Biochemist: One glutamate stands out at this site on FliA, the RNA polymerase sigma factor from Morganella morganii. What are we starting from?

The target: MTEEHQQENPLQQLLEGNLRQRVMDAIEALPEREKLVLTLYYQEELNLKEIGAVLEVGESRVSQLHSQAIKRLRTKLGKL

The antibody Fv, VH and VL: VH: QVQLQQPGAELVKPGASVKLSCKASGYDVRLSSIHWVKQRPGRGLEWIGRIIPTARVTAYNEKFKSKATLTVDKPSSTAYMALSSLTSADSAVYYCARGILPLRGRIDYWGQGTTLTVSS VL: QAVVTQESALTTSPGETVTLTCRSSTGAVTEGYGVNWVQEKPDHLFTGLIGGTSNRFPGVPARFSGSLIGDKAALTITGGQTEDEAIYFCALRHRPTYVFGGGTKLTVL

The predicted pose of the binder on its target:
């Protein structure tokens, strides 16, 4: 089962040093918790449990925030 | 006022260990990190590692993984770096610095540094 | 193992514009590197200037700006002052870690 890993790979590529200003602006425009989840997961390499400890929420809520963040980025960046 | 308070100097013998402190005050530590940096004369700066206090999550420069251990005491808002098996190569000024966690990694406030002398 | 390279020394004059650069051995410096610029003055006085490639920290004079130019990160001092004489380090994120450059000594004559 690799569904979680497959959803993470597209954003990981964006954050691995190929980030364009437009993508950075879109991430900065995200709701605070969604922005934090992306930063902690992809830039600081925390797992969902550790992110939950930082945000003071459960692991399942972190997963929801991550999914919401990815969906919002795709919309903001004009992806079909 | 953001402050990162470090002792000015430490004198230790080769082979010993030392625990350097960094007391943070004047800000909310929950969305921050503490970075540790080594400076030797003529050798620039070396990033050692960082700790995220709320989750006690560490990241290290591979060069320092067997040398340095980062911890935090949350009640006192004090971060620590333990250095083991000290040699003259560990003589340096060691800084702690605040990182801001949201996007793009920002290291803004620096402590005044601790001068560590490892002397036989 | 990334090596971050900066000019070892640069000289400028009051009122002139000078640009310091920061290059990575692993390739072009992009927005994802989260470039930080730090100033060191005597005695071991370190001040963060810029994080996230171009974001000036509060209280940093507007003459300091950060950008990407070609394959490098750049710190530009527009209208340099005598007090800007210092050593300037860049740091690149190789997530979750950082690598510092060797530092540029800026002399203002």
């Amino acid at each position: 089962m690799t569904e979680e890993h497959q959803q993470e790979n597209p954003l990981q590529q964006l954050l691995e040093g190929n980030l364009r200003q437009r993508v950075m602006d879109a991430i900065e425009a995200l709701p605070e918790r969604e922005k934090l989840v992306l930063t902690l997961y992809y830039q600081e390499e925390l797992n969902l449990k550790e992110i939950g400890a930082v945000l003071e929420v459960g692991e399942s809520r972190v997963s929801q925030l991550h999914s919401q963040a990815i969906k919002r980025l795709r919309t903001k960046l004009g992806k079909l | 006022q953001v402050q990162l308070q470090q002792p000015g100097a430490e004198l230790v013998k080769p082979g010993a260990s030392v625990k350097l402190s960094c007391k943070a005050s004047g800000y909310d530590v929950r969305l921050s990190s503490i970075h540790w940096v080594k400076q030797r004369p003529g050798r620039g700066l070396e990033w050692i590692g960082r700790i995220i206090p709320t989750a006690r999550v560490t990241a290290y420069n591979e060069k320092f993984k067997s040398k340095a251990t980062l911890t935090v005491d949350k009640p006192s808002s004090t971060a620590y770096m333990a250095l083991s098996s000290l040699t003259s190569a560990d003589s340096a000024v060691y800084y702690c610095a605040r990182g801001i966690l949201p996007l793009r990694g920002r290291i803004d406030y620096w402590g005044q540094g601790t001068t560590l002398t490892v002397s036989s | 193992q990334a090596v971050v390279t900066q000019e070892s020394a640069l000289t400028t004059s009051p009122g002139e514009t000078v640009t310091l650069t920061c290059r990575s051995s692993t390739g072009a410096v992009t927005e994802g590197y989260g470039v930080n610029w730090v100033q060191e003055k005597p005695d071991h006085l370190f001040t963060g200037l810029i994080g996230g490639t171009s974001n000036r920290f509060p209280g940093v004079p507007a003459r300091f700006s950060g950008s990407l130019i070609g394959d490098k990160a750049a710190l530009t001092i527009t209208g340099g002052q005598t007090e800007d004489e210092a050593i300037y380090f860049c740091a690149l994120r190789h997530r979750p870690t950082y690598v510092f450059g060797g530092g540029t000594k800026l002399t203002v004559l």

Structural biologist: That is Glu44, which VH Arg50 holds through a salt bridge and a backbone hydrogen bond. Numbering is sequential along each chain, and residues without VH or VL belong to the target. All structures and outcomes here come from a prediction model, so real binding may differ.

Biochemist: With the starting design as the reference, what does VH Arg104 to Thr do?

Structural biologist: It ranks lower. In CDR-H3, the long arginine lies against Met24, while threonine finds no lasting partner. A new salt bridge from VH Arg106 to Glu28 apparently cannot compensate.

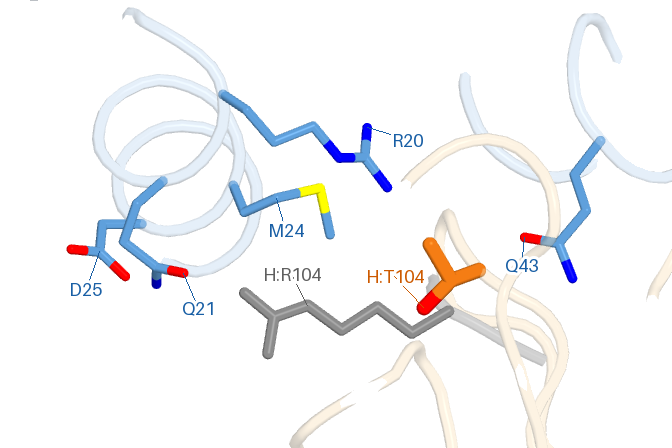
VH Arg104 to Thr near Met24 and Gln43, with the old side chain gray, the new one orange and target residues blue. These views use one predicted model apiece and draw its polar contacts as dashes; the text goes by what most predictions agree on, which may be fewer bonds.

Biochemist: And VH Arg104 to Gly, with VL Tyr98 to Trp?

Structural biologist: A predicted gain, making this the reference. Glycine only grazes Gln43, and VL Tyr33 takes over contact with Met24. Neither aromatic at VL 98 steadily touches the target. Glycine may free the loop, but the substitutions cannot be credited separately.

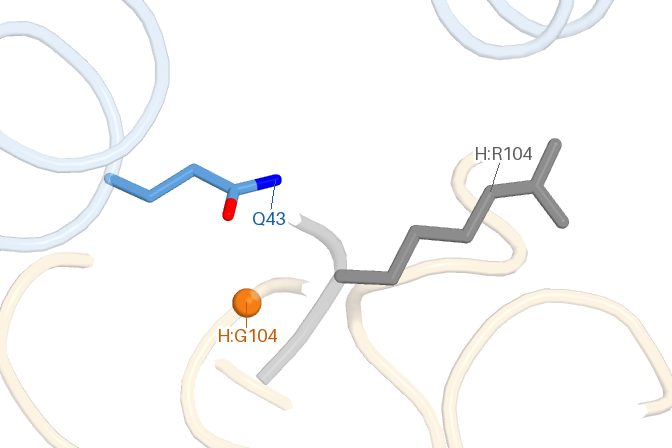
VH Arg104 to Gly near Gln43, with the old binder overlaid on the new pose.

Biochemist: What about VH Leu101 to Ser?

Structural biologist: That variant ranks far lower. This CDR-H3 leucine rests against Leu40, and with serine the model cannot place the antibody reliably. A small polar group probably leaves that hydrophobic surface uncovered.

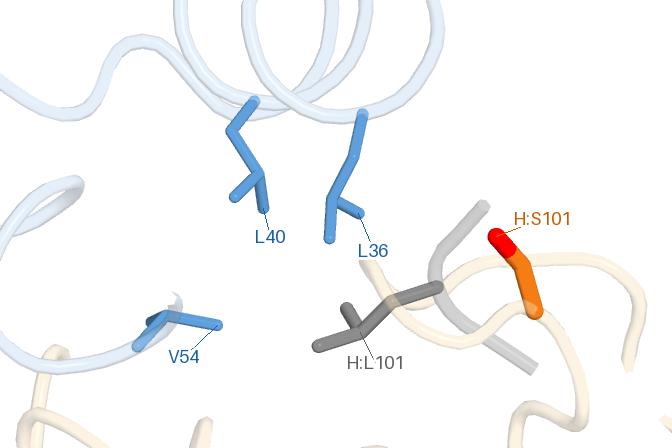
VH Leu101 to Ser near Leu36, Leu40 and Val54, with the variant overlaid on the earlier pose.

Biochemist: VL Arg95 to Lys, in CDR-L3?

Structural biologist: Essentially level, so the reference stays. Both long, positive side chains hydrogen-bond to the Tyr42 backbone and lie along Gln43.

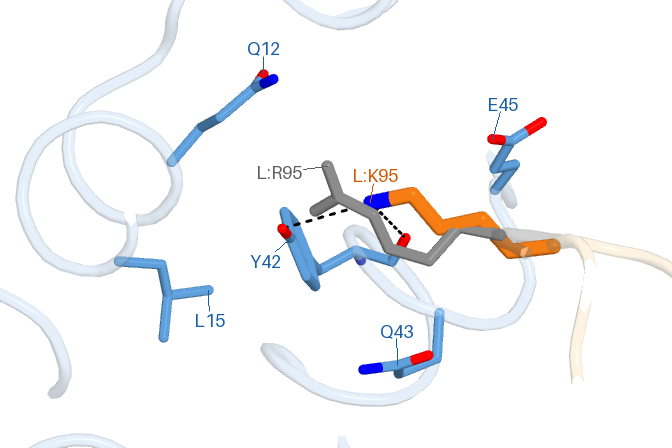
VL Arg95 to Lys beside Tyr42, Gln43 and Glu45.

Biochemist: How about VH Leu103 to Phe with VL Gly32 to Val?

Structural biologist: The pair ranks higher and is carried forward. Leucine only skims Glu28 and Lys35, whereas the larger ring settles against Ile27, Lys35 and Thr39. In CDR-L1, valine reaches Leu15, and the backbone hydrogen bond there switches from Gln21 to Gln43. Either substitution could help by burying more nonpolar surface.

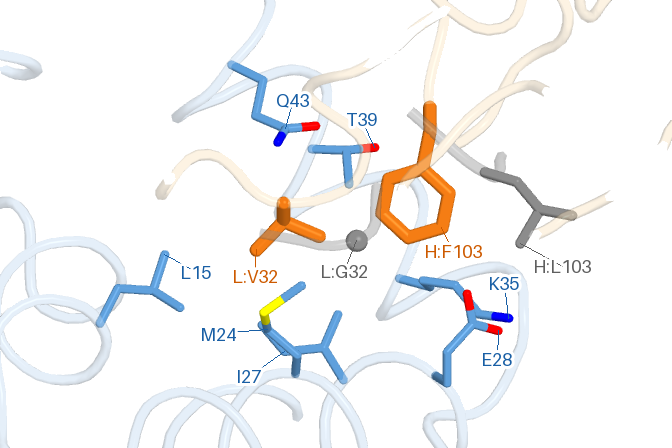
VH Leu103 to Phe and VL Gly32 to Val among Leu15, Ile27, Lys35, Thr39 and Gln43.

Biochemist: Next door, VH Pro102 to Arg?

Structural biologist: No appreciable change, and it is not kept. Proline contacts Lys35 and Leu36 and has a backbone hydrogen bond to Thr39. Arginine instead forms a salt bridge with Glu28 but sits near the positive Lys35, so the effects may cancel.

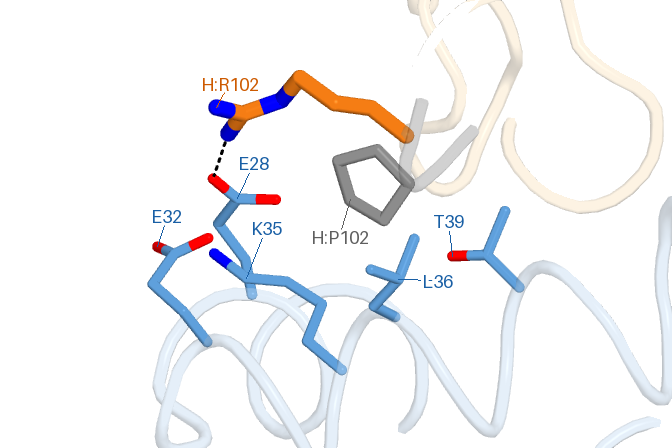
VH Pro102 to Arg near Glu28, Lys35, Leu36 and Thr39.

Biochemist: What happens with VH Ala55 to Ser and VH Gly104 to Arg?

Structural biologist: A large predicted loss. The CDR-H2 alanine sits against Glu50 and the glycine brushes Glu44, but the variant has no dependable placement. Arginine may no longer fit the altered CDR-H3, though serine could also be responsible.

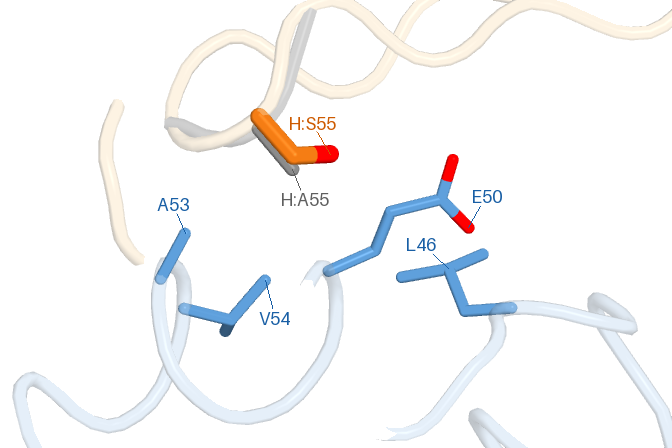
VH Ala55 to Ser near Glu50, Ala53 and Val54, with the variant overlaid on the earlier pose.

Biochemist: And VH Pro102 to Asp?

Structural biologist: It ranks higher and becomes the reference. Aspartate gives up proline's contacts and just grazes Thr39, while VH Phe103 gains Leu11 and Met24, and VH Leu101 gains Glu44. The loop may seat its neighbours better. Arginine produces similar shifts without a gain, however, so the contacts don't fully explain this.

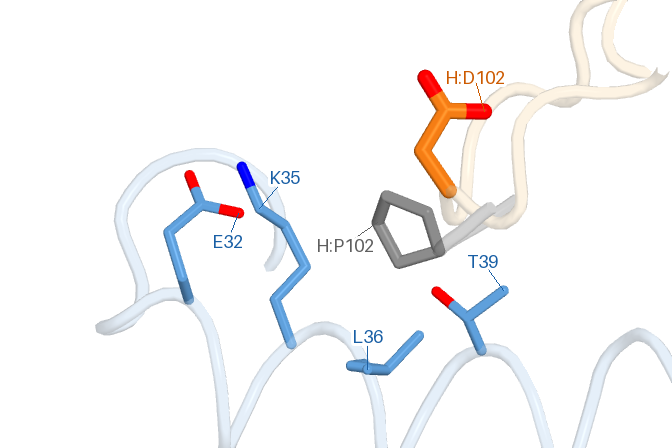
VH Pro102 to Asp near Glu32, Lys35, Leu36 and Thr39.

Biochemist: VH Thr54 to Ala together with VL Arg95 to Lys?

Structural biologist: The ranking hardly moves, so neither is adopted. Alanine keeps threonine's CDR-H2 contact with Val54, suggesting the hydroxyl is dispensable. Lysine preserves arginine's contacts with Gln12 and Gln43 and adds a hydrogen bond to the Tyr42 backbone.

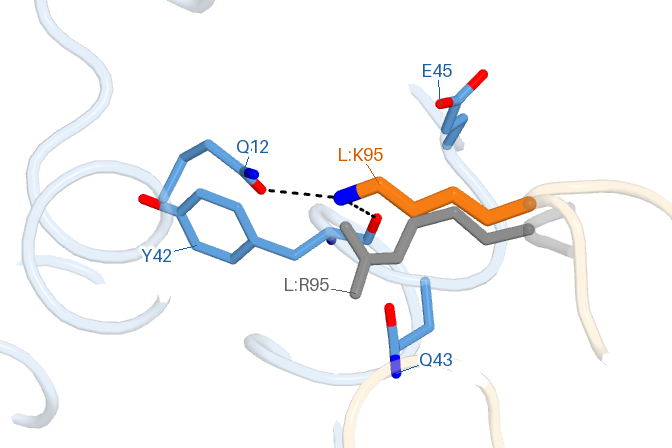
VL Arg95 to Lys among Gln12, Tyr42, Gln43 and Glu45.

Biochemist: What of VH Leu31 to Arg with VH Phe103 to Gly?

Structural biologist: They rank much lower. In CDR-H1, leucine and arginine alike only skim Leu36. The phenylalanine, though, nestles among Leu11, Leu15, Met24, Ile27 and Leu38, with backbone hydrogen bonds to Thr39 and Gln43. Glycine retains none of this and the antibody shifts, so the missing ring is the likelier cause.

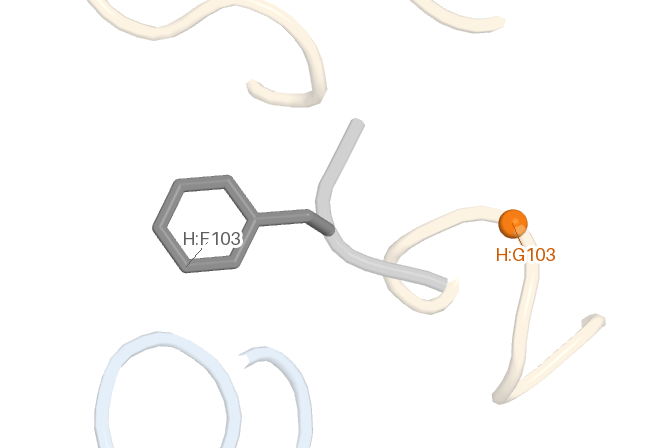
VH Phe103 to Gly, with the old binder overlaid on the new pose and no target residue close enough to draw.

Biochemist: VH Ile34 to Met, paired with VL Arg95 to Lys?

Structural biologist: About even, leaving the reference in place. Neither residue at VH 34 steadily contacts the target. Lysine trades the hydrogen bond to Gln12 for one to the Tyr42 backbone, and VL Arg93 loses its salt bridge with Glu44 at no evident net cost.

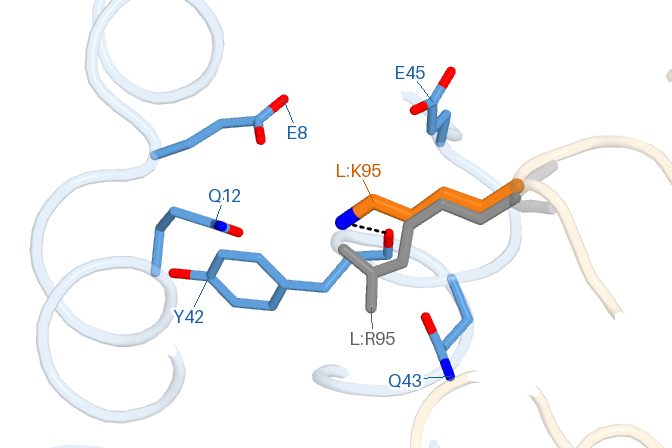
VL Arg95 to Lys near Gln12, Tyr42 and Gln43.

Biochemist: And VH Leu101 to Pro with VL Arg93 to Lys?

Structural biologist: Together they bring a predicted loss. Lysine keeps arginine's contact with Gln43 and salt bridge with Glu44. Proline lets go of Leu40 and Glu44, merely brushing Leu36 and Thr39. As with serine, losing leucine's reach is the probable problem.

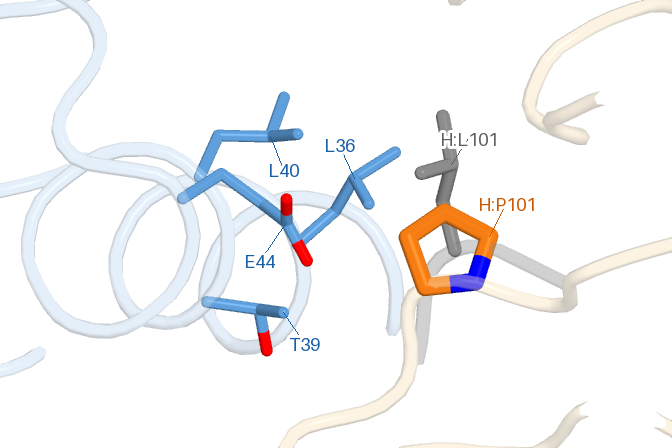
VH Leu101 to Pro near Leu36, Thr39, Leu40 and Glu44.

Biochemist: How do VH Ala55 to Pro and VH Asp102 to Arg fare?

Structural biologist: Far below the reference. Proline sits closer against Glu50 and Ala53 than alanine does, and arginine only grazes Glu32, Lys35 and Thr39. The antibody shifts, and VH Phe103 loses its backbone hydrogen bond to Gln43. Arginine alone already trails aspartate here, but proline's share is unknown.

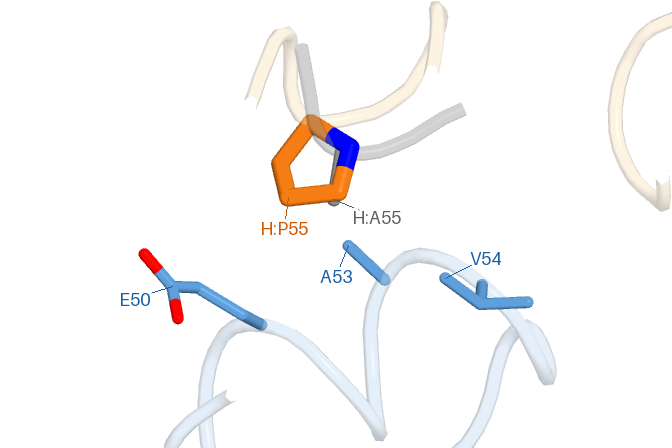
VH Ala55 to Pro beside Glu50, Ala53 and Val54.

Biochemist: VH Val57 to Ala with VL Arg95 to Asp?

Structural biologist: Much the same ranking, so the reference holds. Alanine loosens CDR-H2's contact with Leu46 and Glu50. Aspartate drops the hydrogen bond to Gln12 but still lies against Gln43, suggesting that positive charge is optional here. New contacts, such as VH Leu31 with Leu36, may offset the losses.

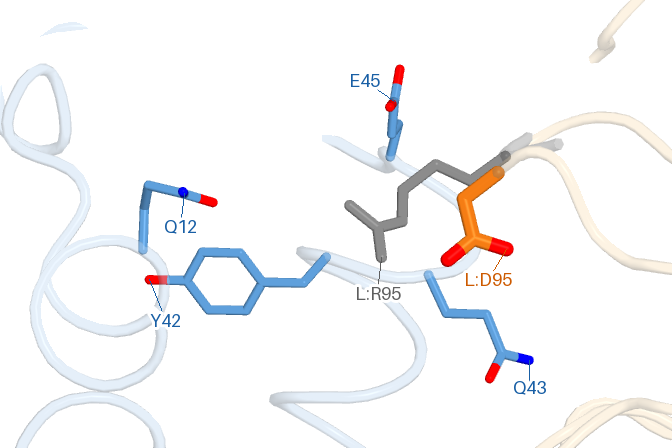
VL Arg95 to Asp near Gln12, Tyr42, Gln43 and Glu45.

Biochemist: What about VH Phe103 to Gln?

Structural biologist: The predicted loss is large. Glutamine keeps none of phenylalanine's contacts, and the antibody shifts, bringing VH Asp102 near the negative Glu32. A polar amide seems a poor match for the ring's largely hydrophobic surroundings.

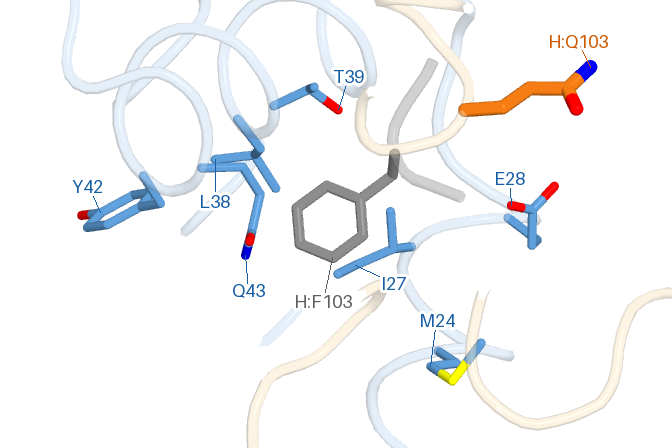
VH Phe103 to Gln near Met24, Ile27, Leu38, Thr39 and Gln43.

Biochemist: Which design comes out best overall?

Structural biologist: The one carrying VH Asp102, Phe103 and Gly104 with VL Val32 and Trp98. It ranks far above the start, with a confidently predicted interface.

Its sequence: VH: QVQLQQPGAELVKPGASVKLSCKASGYDVRLSSIHWVKQRPGRGLEWIGRIIPTARVTAYNEKFKSKATLTVDKPSSTAYMALSSLTSADSAVYYCARGILDFGGRIDYWGQGTTLTVSS VL: QAVVTQESALTTSPGETVTLTCRSSTGAVTEVYGVNWVQEKPDHLFTGLIGGTSNRFPGVPARFSGSLIGDKAALTITGGQTEDEAIYFCALRHRPTWVFGGGTKLTVL

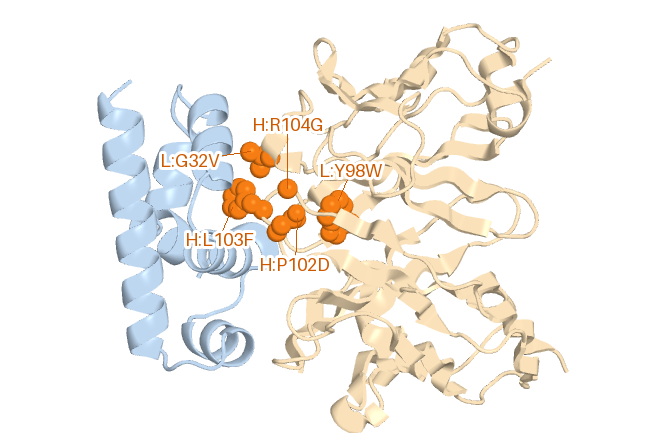
The final complex, with the target pale blue, the binder pale orange and side chains that differ from the start as orange spheres.

Biochemist: So what does this target want from a binder?

Structural biologist: The predictions favor hydrophobic anchors in CDR-H3: an aromatic ring at VH 103 among Leu11, Leu15, Met24, Ile27 and Leu38, and leucine at VH 101 against Leu40. Between them, aspartate does better than proline or arginine. Glycine at VH 104 and valine at VL 32 accompany gains, though neither is tested alone.

Around Glu44, the model keeps salt bridges from VH Arg50 and VL Arg93, with VH Ile52 against Leu46, although VH 50 and 52 are never varied. VH 54, VH 57 and VL 95 appear tolerant. Avoid small or polar replacements for either anchor, and be cautious about proline at VH 101 or arginine at VH 102.